# A nanobody against a Bacteroidota 2'-5' RNA ligase family protein

## The starting design

The target is a 2'-5' RNA ligase family protein from Bacteroidota, possibly a single domain of it. Every structure and binding outcome here comes from computation, and none has been measured.

Target sequence: MNDAPLILTLMLDDASQQYFNQLRTAHFPPERNYLDAHLTLFHNLPAHEAQIVKDIEFAAINQTTMQLQIKAVKSIGSGVAFDIECMQLKQLHNYLQQLWQPWLIPQDKQKLWPHITIQNKVTHDAAMLLKAQLENDFESFEATGTGLALFEYRGGPWEFVREFKFGT

Starting nanobody: QVQLQESGGGLVQAGGSLRLSCAGSGRSLSEYTMAWFRQAPGKEREFVSSIRPGDDATVYRDSVKGRFTIARDNAANAVYLQMNSLKPEDTAVYYCAARETGAPELYWGQGTQVTVSS

Backbone model:
Amino acid sequence: MNDAPLILTLMLDDASQQYFNQLRTAHFPPERNYLDAHLTLFHNLPAHEAQIVKDIEFAAINQTTMQLQIKAVKSIGSGVAFDIECMQLKQLHNYLQQLWQPWLIPQDKQKLWPHITIQNKVTHDAAMLLKAQLENDFESFEATGTGLALFEYRGGPWEFVREFKFGT
Amino acid sequence: QVQLQESGGGLVQAGGSLRLSCAGSGRSLSEYTMAWFRQAPGKEREFVSSIRPGDDATVYRDSVKGRFTIARDNAANAVYLQMNSLKPEDTAVYYCAARETGAPELYWGQGTQVTVSS
Repeated sequence: MNDAPLILTLMLDDASQQYFNQLRTAHFPPERNYLDAHLTLFHNLPAHEAQIVKDIEFAAINQTTMQLQIKAVKSIGSGVAFDIECMQLKQLHNYLQQLWQPWLIPQDKQKLWPHITIQNKVTHDAAMLLKAQLENDFESFEATGTGLALFEYRGGPWEFVREFKFGT
Repeated sequence: QVQLQESGGGLVQAGGSLRLSCAGSGRSLSEYTMAWFRQAPGKEREFVSSIRPGDDATVYRDSVKGRFTIARDNAANAVYLQMNSLKPEDTAVYYCAARETGAPELYWGQGTQVTVSS
């Protein structure tokens, strides 16, 4: 029985994805770093619900590209993440969240905090050191959300399933 | 394993200066991000300053910017914190720390007490 749960993320423009990936490679403990940098929307979707893929397709084709504001550097206790502001992303998340209520785990029923983690699995003081380093020259900047990406959870690494580009 | 030993703490009047030293042994400090943290009684340990390997770019906590200067001396295998215009709120145990790129933990010294009297 192949019931790996699905993960849904927001796709970024290539330059922004590369920027966040470089930071994650540099700062995430390498023995624990199985993934590229990502903005997760849903952590555990049922693999056997064909309606989920259909809903993602419909949502993506009806969504234009999004402007994301990379607003601040934040501690997550055991690491560091970038805090993201985007009203269109919150609206898309709310829409899917309402459609999928009976299938969502408690984590995925919470209000979305859009963020991109570049460090985790470190001590609090190591996270504070990195946060201070990044904040020193930080200026808010923009990235573009270009679509949705679907993955299977494989116990550490994610297996890419499909991308769903936003409309023009 | 890198070992770190702080020195140079003491009692000083407000407005005075101290220079803290952090001597490294067992490994060269040249490839570490070196940092100073401090902890006042009853408070959480807080970041003070850091200097990264390669270009020696420095970072300072806002409350010490302009008063404290971190410097690396690879020939002496040491890092320093020059503390000027000291205030009573700077009173704390000061810790030297080292981080390898990507490491989940820091290496710590034993700490040196700085006491600033009014």

Residues are numbered sequentially along each chain, with no antibody numbering scheme.

The nanobody lies along a target helix running from His124 to Asn136. At one end, framework Arg45 forms a salt bridge with the target's Asp125, which also contacts the binder's Phe37, Leu106 and Trp108. Midway, the binder's Thr33, Phe47 and Arg99 surround target Leu129. Val59 of CDR2 covers the far end, and CDR3 reaches the loop just before the helix.

## CDR3 and the start of the helix

Trial 1 is S50Q+P104V+L106T. Ser50 of CDR2 grazes the target's Leu129 and Gln133. In CDR3, Pro104 rests on target Val122 and shares a backbone hydrogen bond with Thr123, while Leu106 lies against Asp125 and Ala126. These mutations are predicted to weaken binding sharply. No reliable pose emerges, and the effect cannot be assigned to any one of them.

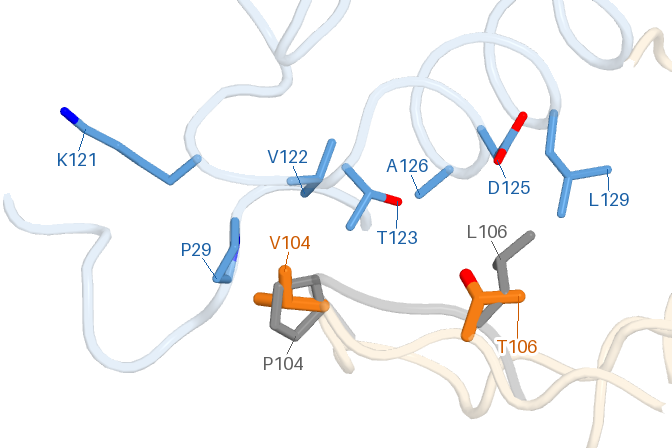
P104V+L106T overlaid on the earlier pose near target Val122, Asp125 and Ala126, with old side chains gray, new ones orange and target residues blue. Dashes in these pictures mark polar contacts in a single prediction; the description keeps to bonds found in a majority of the models.

Trial 2, V59T+P104R+L106Y, alters the same two CDR3 residues along with Val59, which sits against target Ala132, Gln133 and Asn136. The binder is expected to bind far less avidly, and its placement is uncertain. Added bulk in CDR3 or added polarity at position 59 could be responsible.

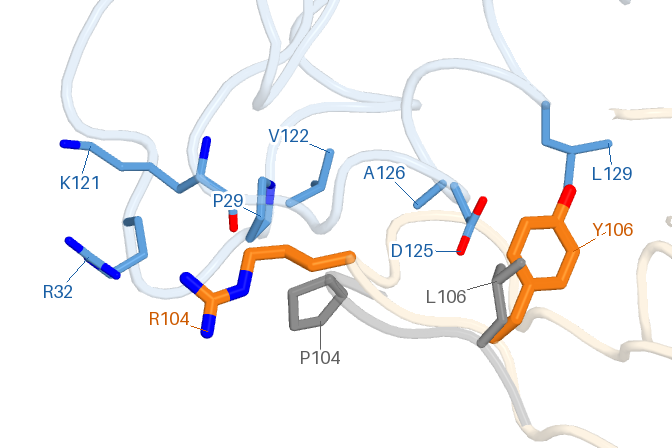
P104R+L106Y overlaid on the earlier pose, with target Arg32, Val122, Asp125 and Ala126.

Trial 3, S50G+P104D+L106N, again replaces the residues facing target Leu129, Val122 and Asp125. With these in place, the prediction is much poorer binding, without a dependable pose. Polar groups may be costly where nonpolar side chains met the target, though glycine could also loosen the binder's own strand.

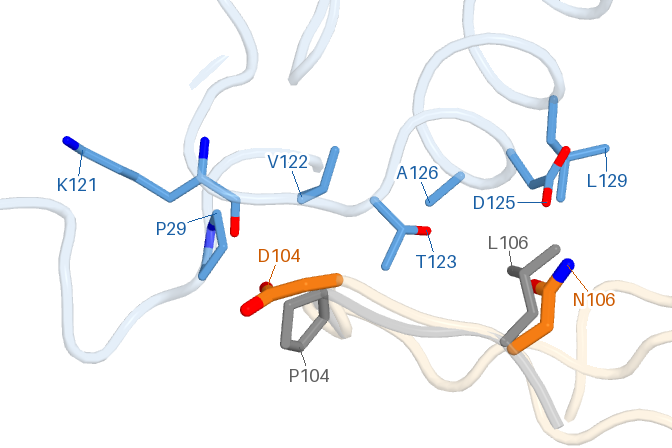
P104D+L106N overlaid on the earlier pose, with target Lys121, Val122, Asp125 and Ala126.

Trial 4 is T101P, at a CDR3 residue that only brushes target Ala26, on a second helix. The mutation strengthens predicted binding and enters the working design. Proline makes the same faint contact, so contacts do not explain the gain. Its ring restricts the backbone and may help hold CDR3 in a suitable shape.

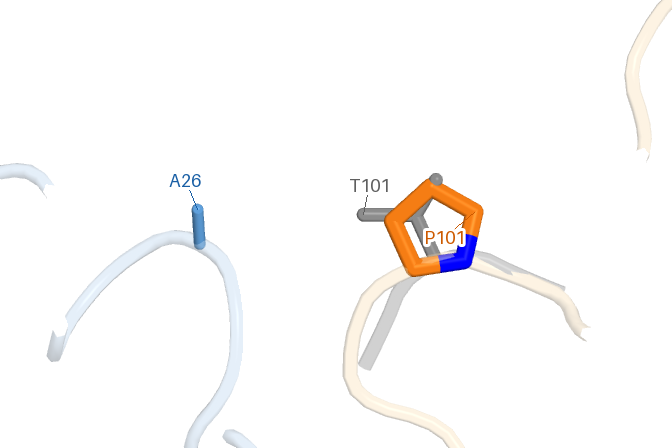
T101P beside target Ala26.

Trial 5, L106I, swaps the leucine on target Asp125 and Ala126 for its isomer. The modelled binder holds the target far less avidly. Isoleucine touches the same residues and the binder's Arg99 even picks up Ala126, so no lost contact accounts for this. Branching next to the backbone may suit the site or the loop poorly.

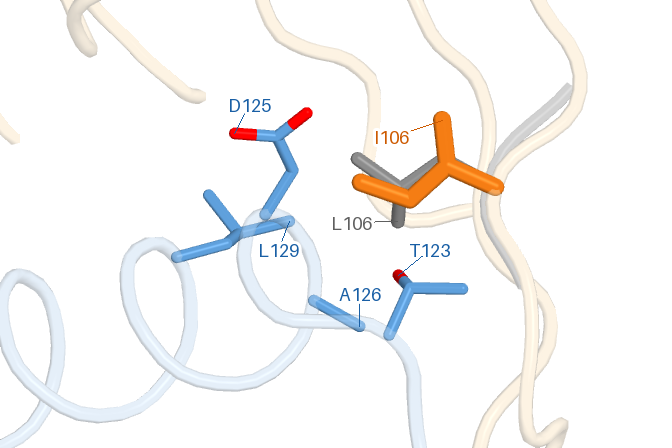
L106I with target Thr123, Asp125, Ala126 and Leu129.

Trial 6 is G102M+E105D+L106M, all in CDR3. Gly102 makes a backbone hydrogen bond with target Ala26, Glu105 touches Thr123, and Leu106 covers Asp125 and Ala126. This variant is computed to bind much worse and has no trustworthy pose. The loop may need glycine's backbone freedom, but the other two mutations are also candidates.

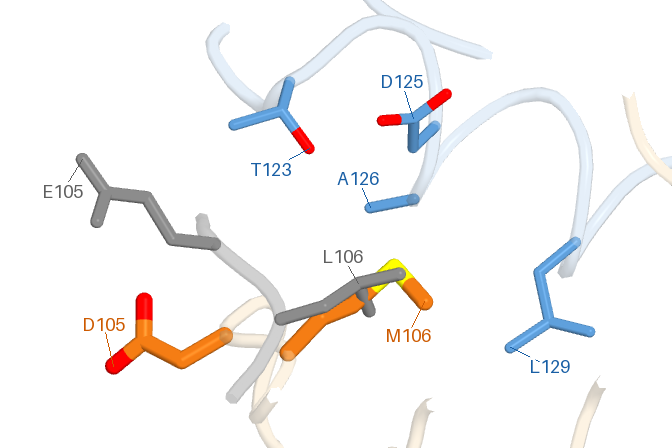
E105D+L106M with target Thr123, Asp125, Ala126 and Leu129.

## Around Leu129 and the far end of the helix

Trial 7, R99Y, replaces the CDR3 arginine lying against target Leu129. Predicted binding strengthens, and Tyr99 joins Pro101 in the working design. The tyrosine keeps the Leu129 contact and also leans on and hydrogen-bonds to target His27. Elsewhere, the binder's Thr33 reaches Gln133 and its Arg52 forms a salt bridge with Asp137. An uncharged ring probably suits the leucine surface better than arginine does.

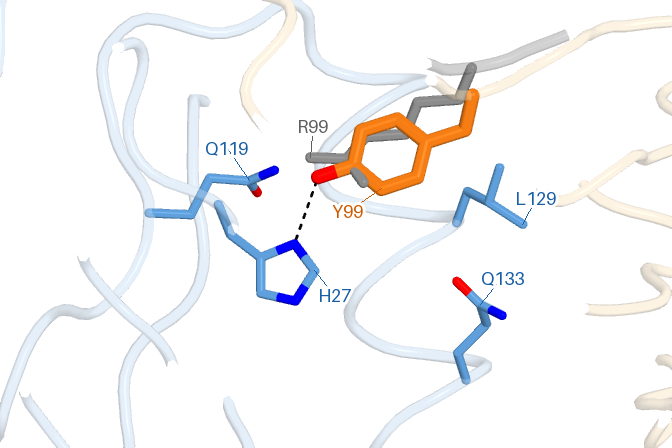
R99Y among target His27, Gln119, Leu129 and Gln133.

Trial 8 is E31T+Y32F+R52T. The two CDR1 residues have no lasting target contact, while Arg52 of CDR2 pairs with target Asp137. The binder is expected to bind about as before, so the working design stays. Positions 31 and 32 remain free, and Thr52 just reaches Gln133. The salt bridge disappears, as does the packing of Thr33 on target Gln133 and of Tyr99 on His27, suggesting that these contacts contribute little.

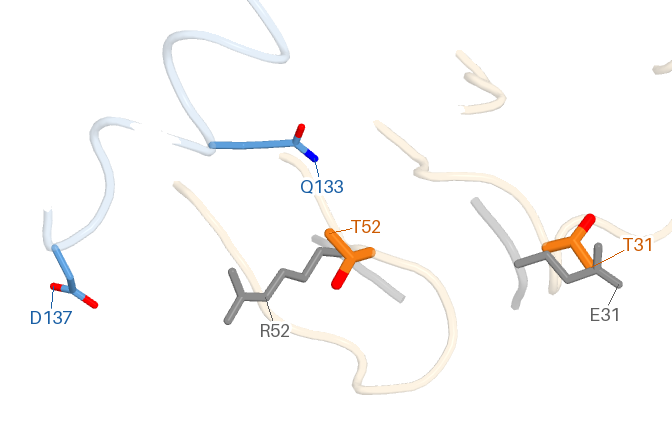
E31T+R52T with target Gln133 and Asp137.

Trial 9 tests V59T alone, where valine now rests on target Ala132 and Asn136. With it in place, the binder is predicted to bind far worse, and no convincing pose is found. Threonine has nearly valine's shape but trades a methyl for a hydroxyl, so this patch probably needs a nonpolar partner. That mutation might have been enough to account for trial 2.

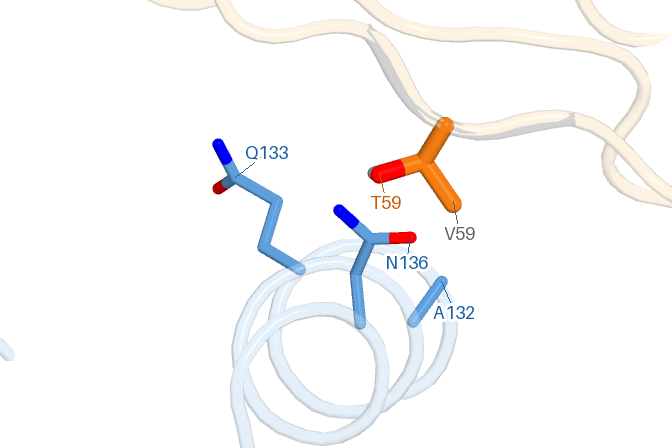
V59T overlaid on the earlier pose, with target Ala132, Gln133 and Asn136.

Trial 10 is A57I+Y99Q+P101T. Ala57 of CDR2 makes no regular contact, Tyr99 engages target His27 and Leu129, and Pro101 skims Ala26 and His27. The mutations leave predicted binding roughly as it is and are not kept. Gln99 retains only Leu129, Thr101 grazes Ala26, and Ile57 brushes Asn136. The binder's Pro104 gains a hydrogen bond to Thr123, while its Thr33, Ala35 and Arg52 lose contacts with Gln133, Leu129 and Asp137 respectively. Since two earlier gains are removed at no evident cost, Ile57 may compensate, but it is not tested alone.

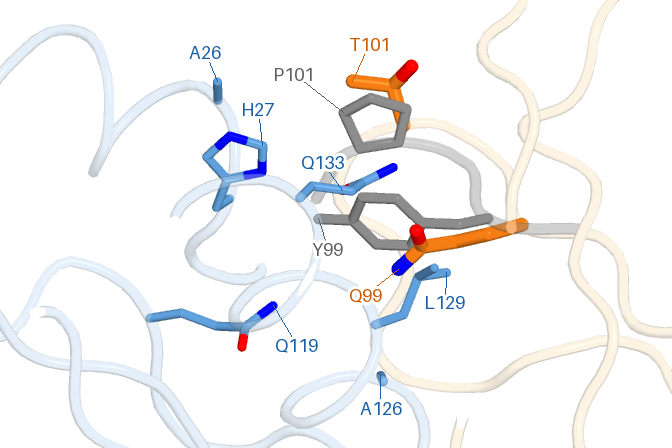
Y99Q+P101T with target Ala26, His27, Ala126 and Leu129.

Trial 11, P53S, changes a CDR2 residue with no persistent target contact. The binder should, by prediction, bind much as before, and the mutation is left out. Serine also stays clear of the target, although neighboring Arg52 now touches Gln133. This position appears to lie outside the interface.

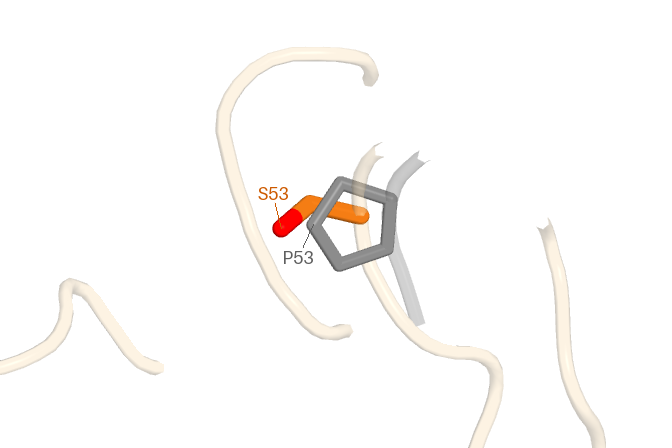
P53S, with no target residue close enough to be drawn.

## The CDR3 tip and the surrounding loops

Trial 12 is S50W+P104W+L106F. Ser50 lightly touches target Leu129 and Gln133, Pro104 bonds to Thr123 through its backbone, and Leu106 now contacts Asp125, Ala126 and Leu129. Computed binding is much worse, and the binder cannot be placed reliably. Three aromatic side chains may overcrowd the interface, though their separate effects are unknown.

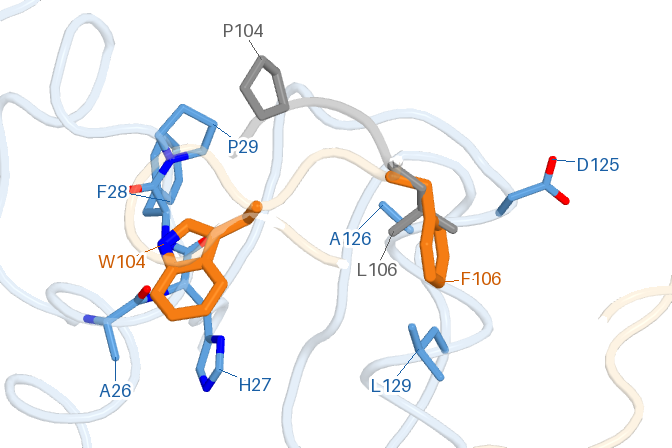
P104W+L106F overlaid on the earlier pose, with target His27, Phe28, Pro29, Asp125 and Leu129.

Trial 13, R52N+P101T+P104F, changes the residues that pair with target Asp137, skim Ala26 and His27, and bond to Thr123. Together they weaken predicted binding greatly. The pose shifts: Phe104 lies across target His27, Phe28, Pro29 and Pro30, Asn52 hydrogen-bonds to Gln133, and Thr101 loses touch. The Thr123 backbone bond and the Tyr99 bond to target His27 are gone, along with the helix contacts of the binder's Thr33 and Ala35. The large ring may draw CDR3 out of position, and its new contacts evidently do not make up for the losses.

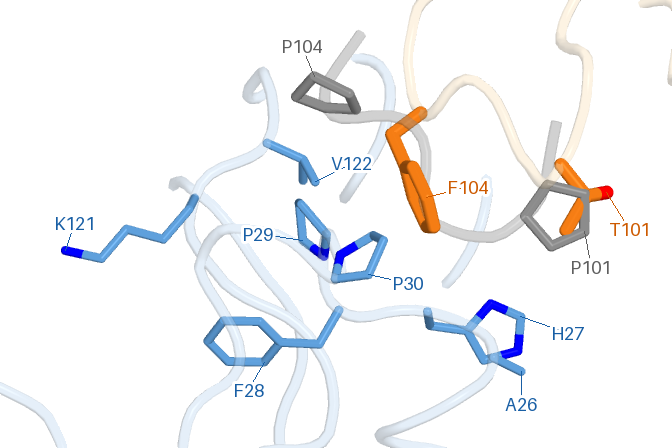
P101T+P104F with target Ala26, His27, Phe28, Pro29 and Pro30.

Trial 14 is Y32F+A57I+E100K, one mutation in each CDR, at residues with no stable target contact. The modelled binder binds more avidly, and all three enter the working design. Only Ile57 reaches the target, brushing Asn136. The binder's Tyr99 gains Ala126, while Thr33, Ala35 and Arg52 lose their contacts with Gln133, Leu129 and Asp137. These changes do not clearly explain the gain. Loop shape or overall charge may contribute, but no mutation is isolated.

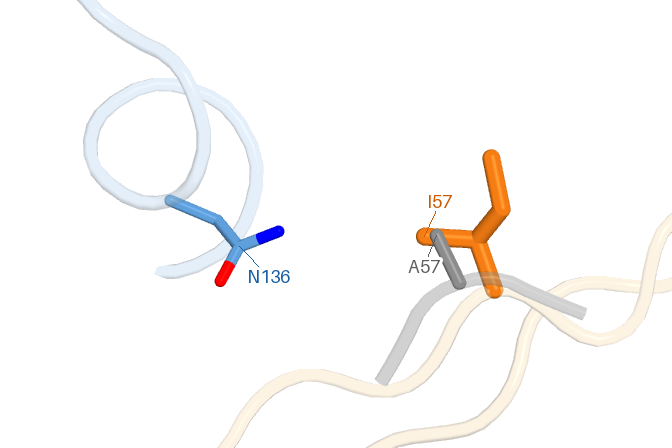
A57I beside target Asn136.

Trial 15, P104A, trims the proline whose backbone bonds to target Thr123. With alanine in place, predicted binding is about the same, and the working design keeps proline. The hydrogen bond survives, and the binder's Glu105 regains contact with Thr123. The backbone therefore seems to matter more here than the ring.

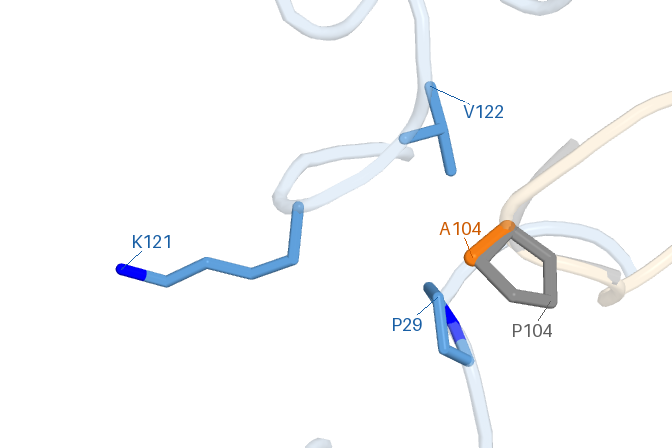
P104A near target Pro29, Lys121 and Val122.

Trial 16, A103E, replaces a CDR3 alanine that just reaches target Val122. Predicted binding is essentially unchanged, and the mutation is not adopted. Glutamate makes the same marginal contact, probably leaving its charge in solvent.

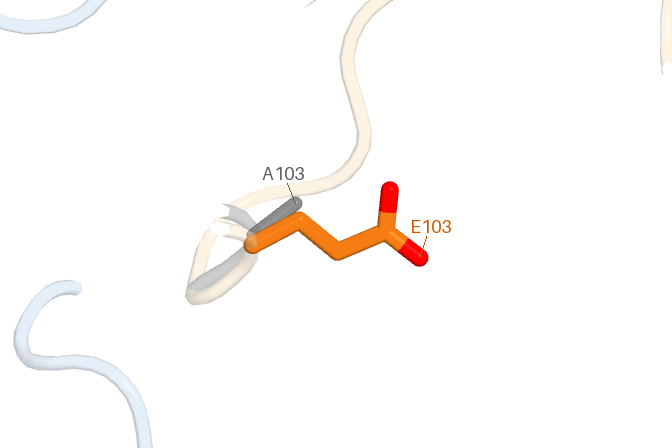
A103E, with no target residue close enough to be drawn.

## The final design

The best design comes from trial 14 and carries Y32F+A57I+R99Y+E100K+T101P. It is predicted to bind far better than the starting nanobody, and its interface is modelled with confidence.

Final nanobody: QVQLQESGGGLVQAGGSLRLSCAGSGRSLSEFTMAWFRQAPGKEREFVSSIRPGDDITVYRDSVKGRFTIARDNAANAVYLQMNSLKPEDTAVYYCAAYKPGAPELYWGQGTQVTVSS

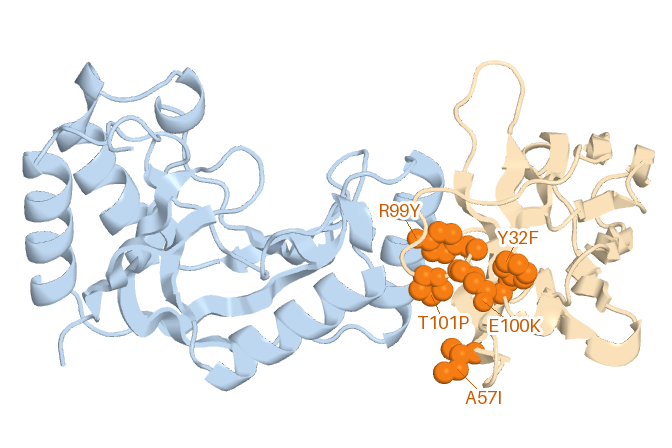
The final complex, with the target pale blue, the binder pale orange and side chains that differ from the start as orange spheres.

## What the target wants

The predictions favor a largely nonpolar face along the target helix. The binder's Phe37, Leu106 and Trp108 gather around target Asp125, with Arg45 supplying the opposite charge. Its Thr33, Phe47 and Tyr99 cover Leu129, and Val59 covers Ala132, Gln133 and Asn136. Thr33 and these framework residues were never varied, so their roles are inferred from the structure alone.

The clearest preferences are leucine at binder position 106 and nonpolar valine at 59. Even isoleucine at the first or threonine at the second greatly weakens predicted binding. Tyrosine is favored over arginine at 99, and proline over threonine at 101, although a variant with Ile57 tolerates losing both. Phe32, Ile57 and Lys100 are supported as a set.

In CDR3, the models favor preserving the backbone bonds from Gly102 to target Ala26 and from position 104 to Thr123. Proline or alanine serves at 104. Larger or charged residues there appear only in combinations with much weaker predicted binding and are best avoided. Positions 53 and 103 tolerate the substitutions tried, and the salt bridge to target Asp137 appears dispensable, so none is worth pursuing at the expense of the fit along the helix.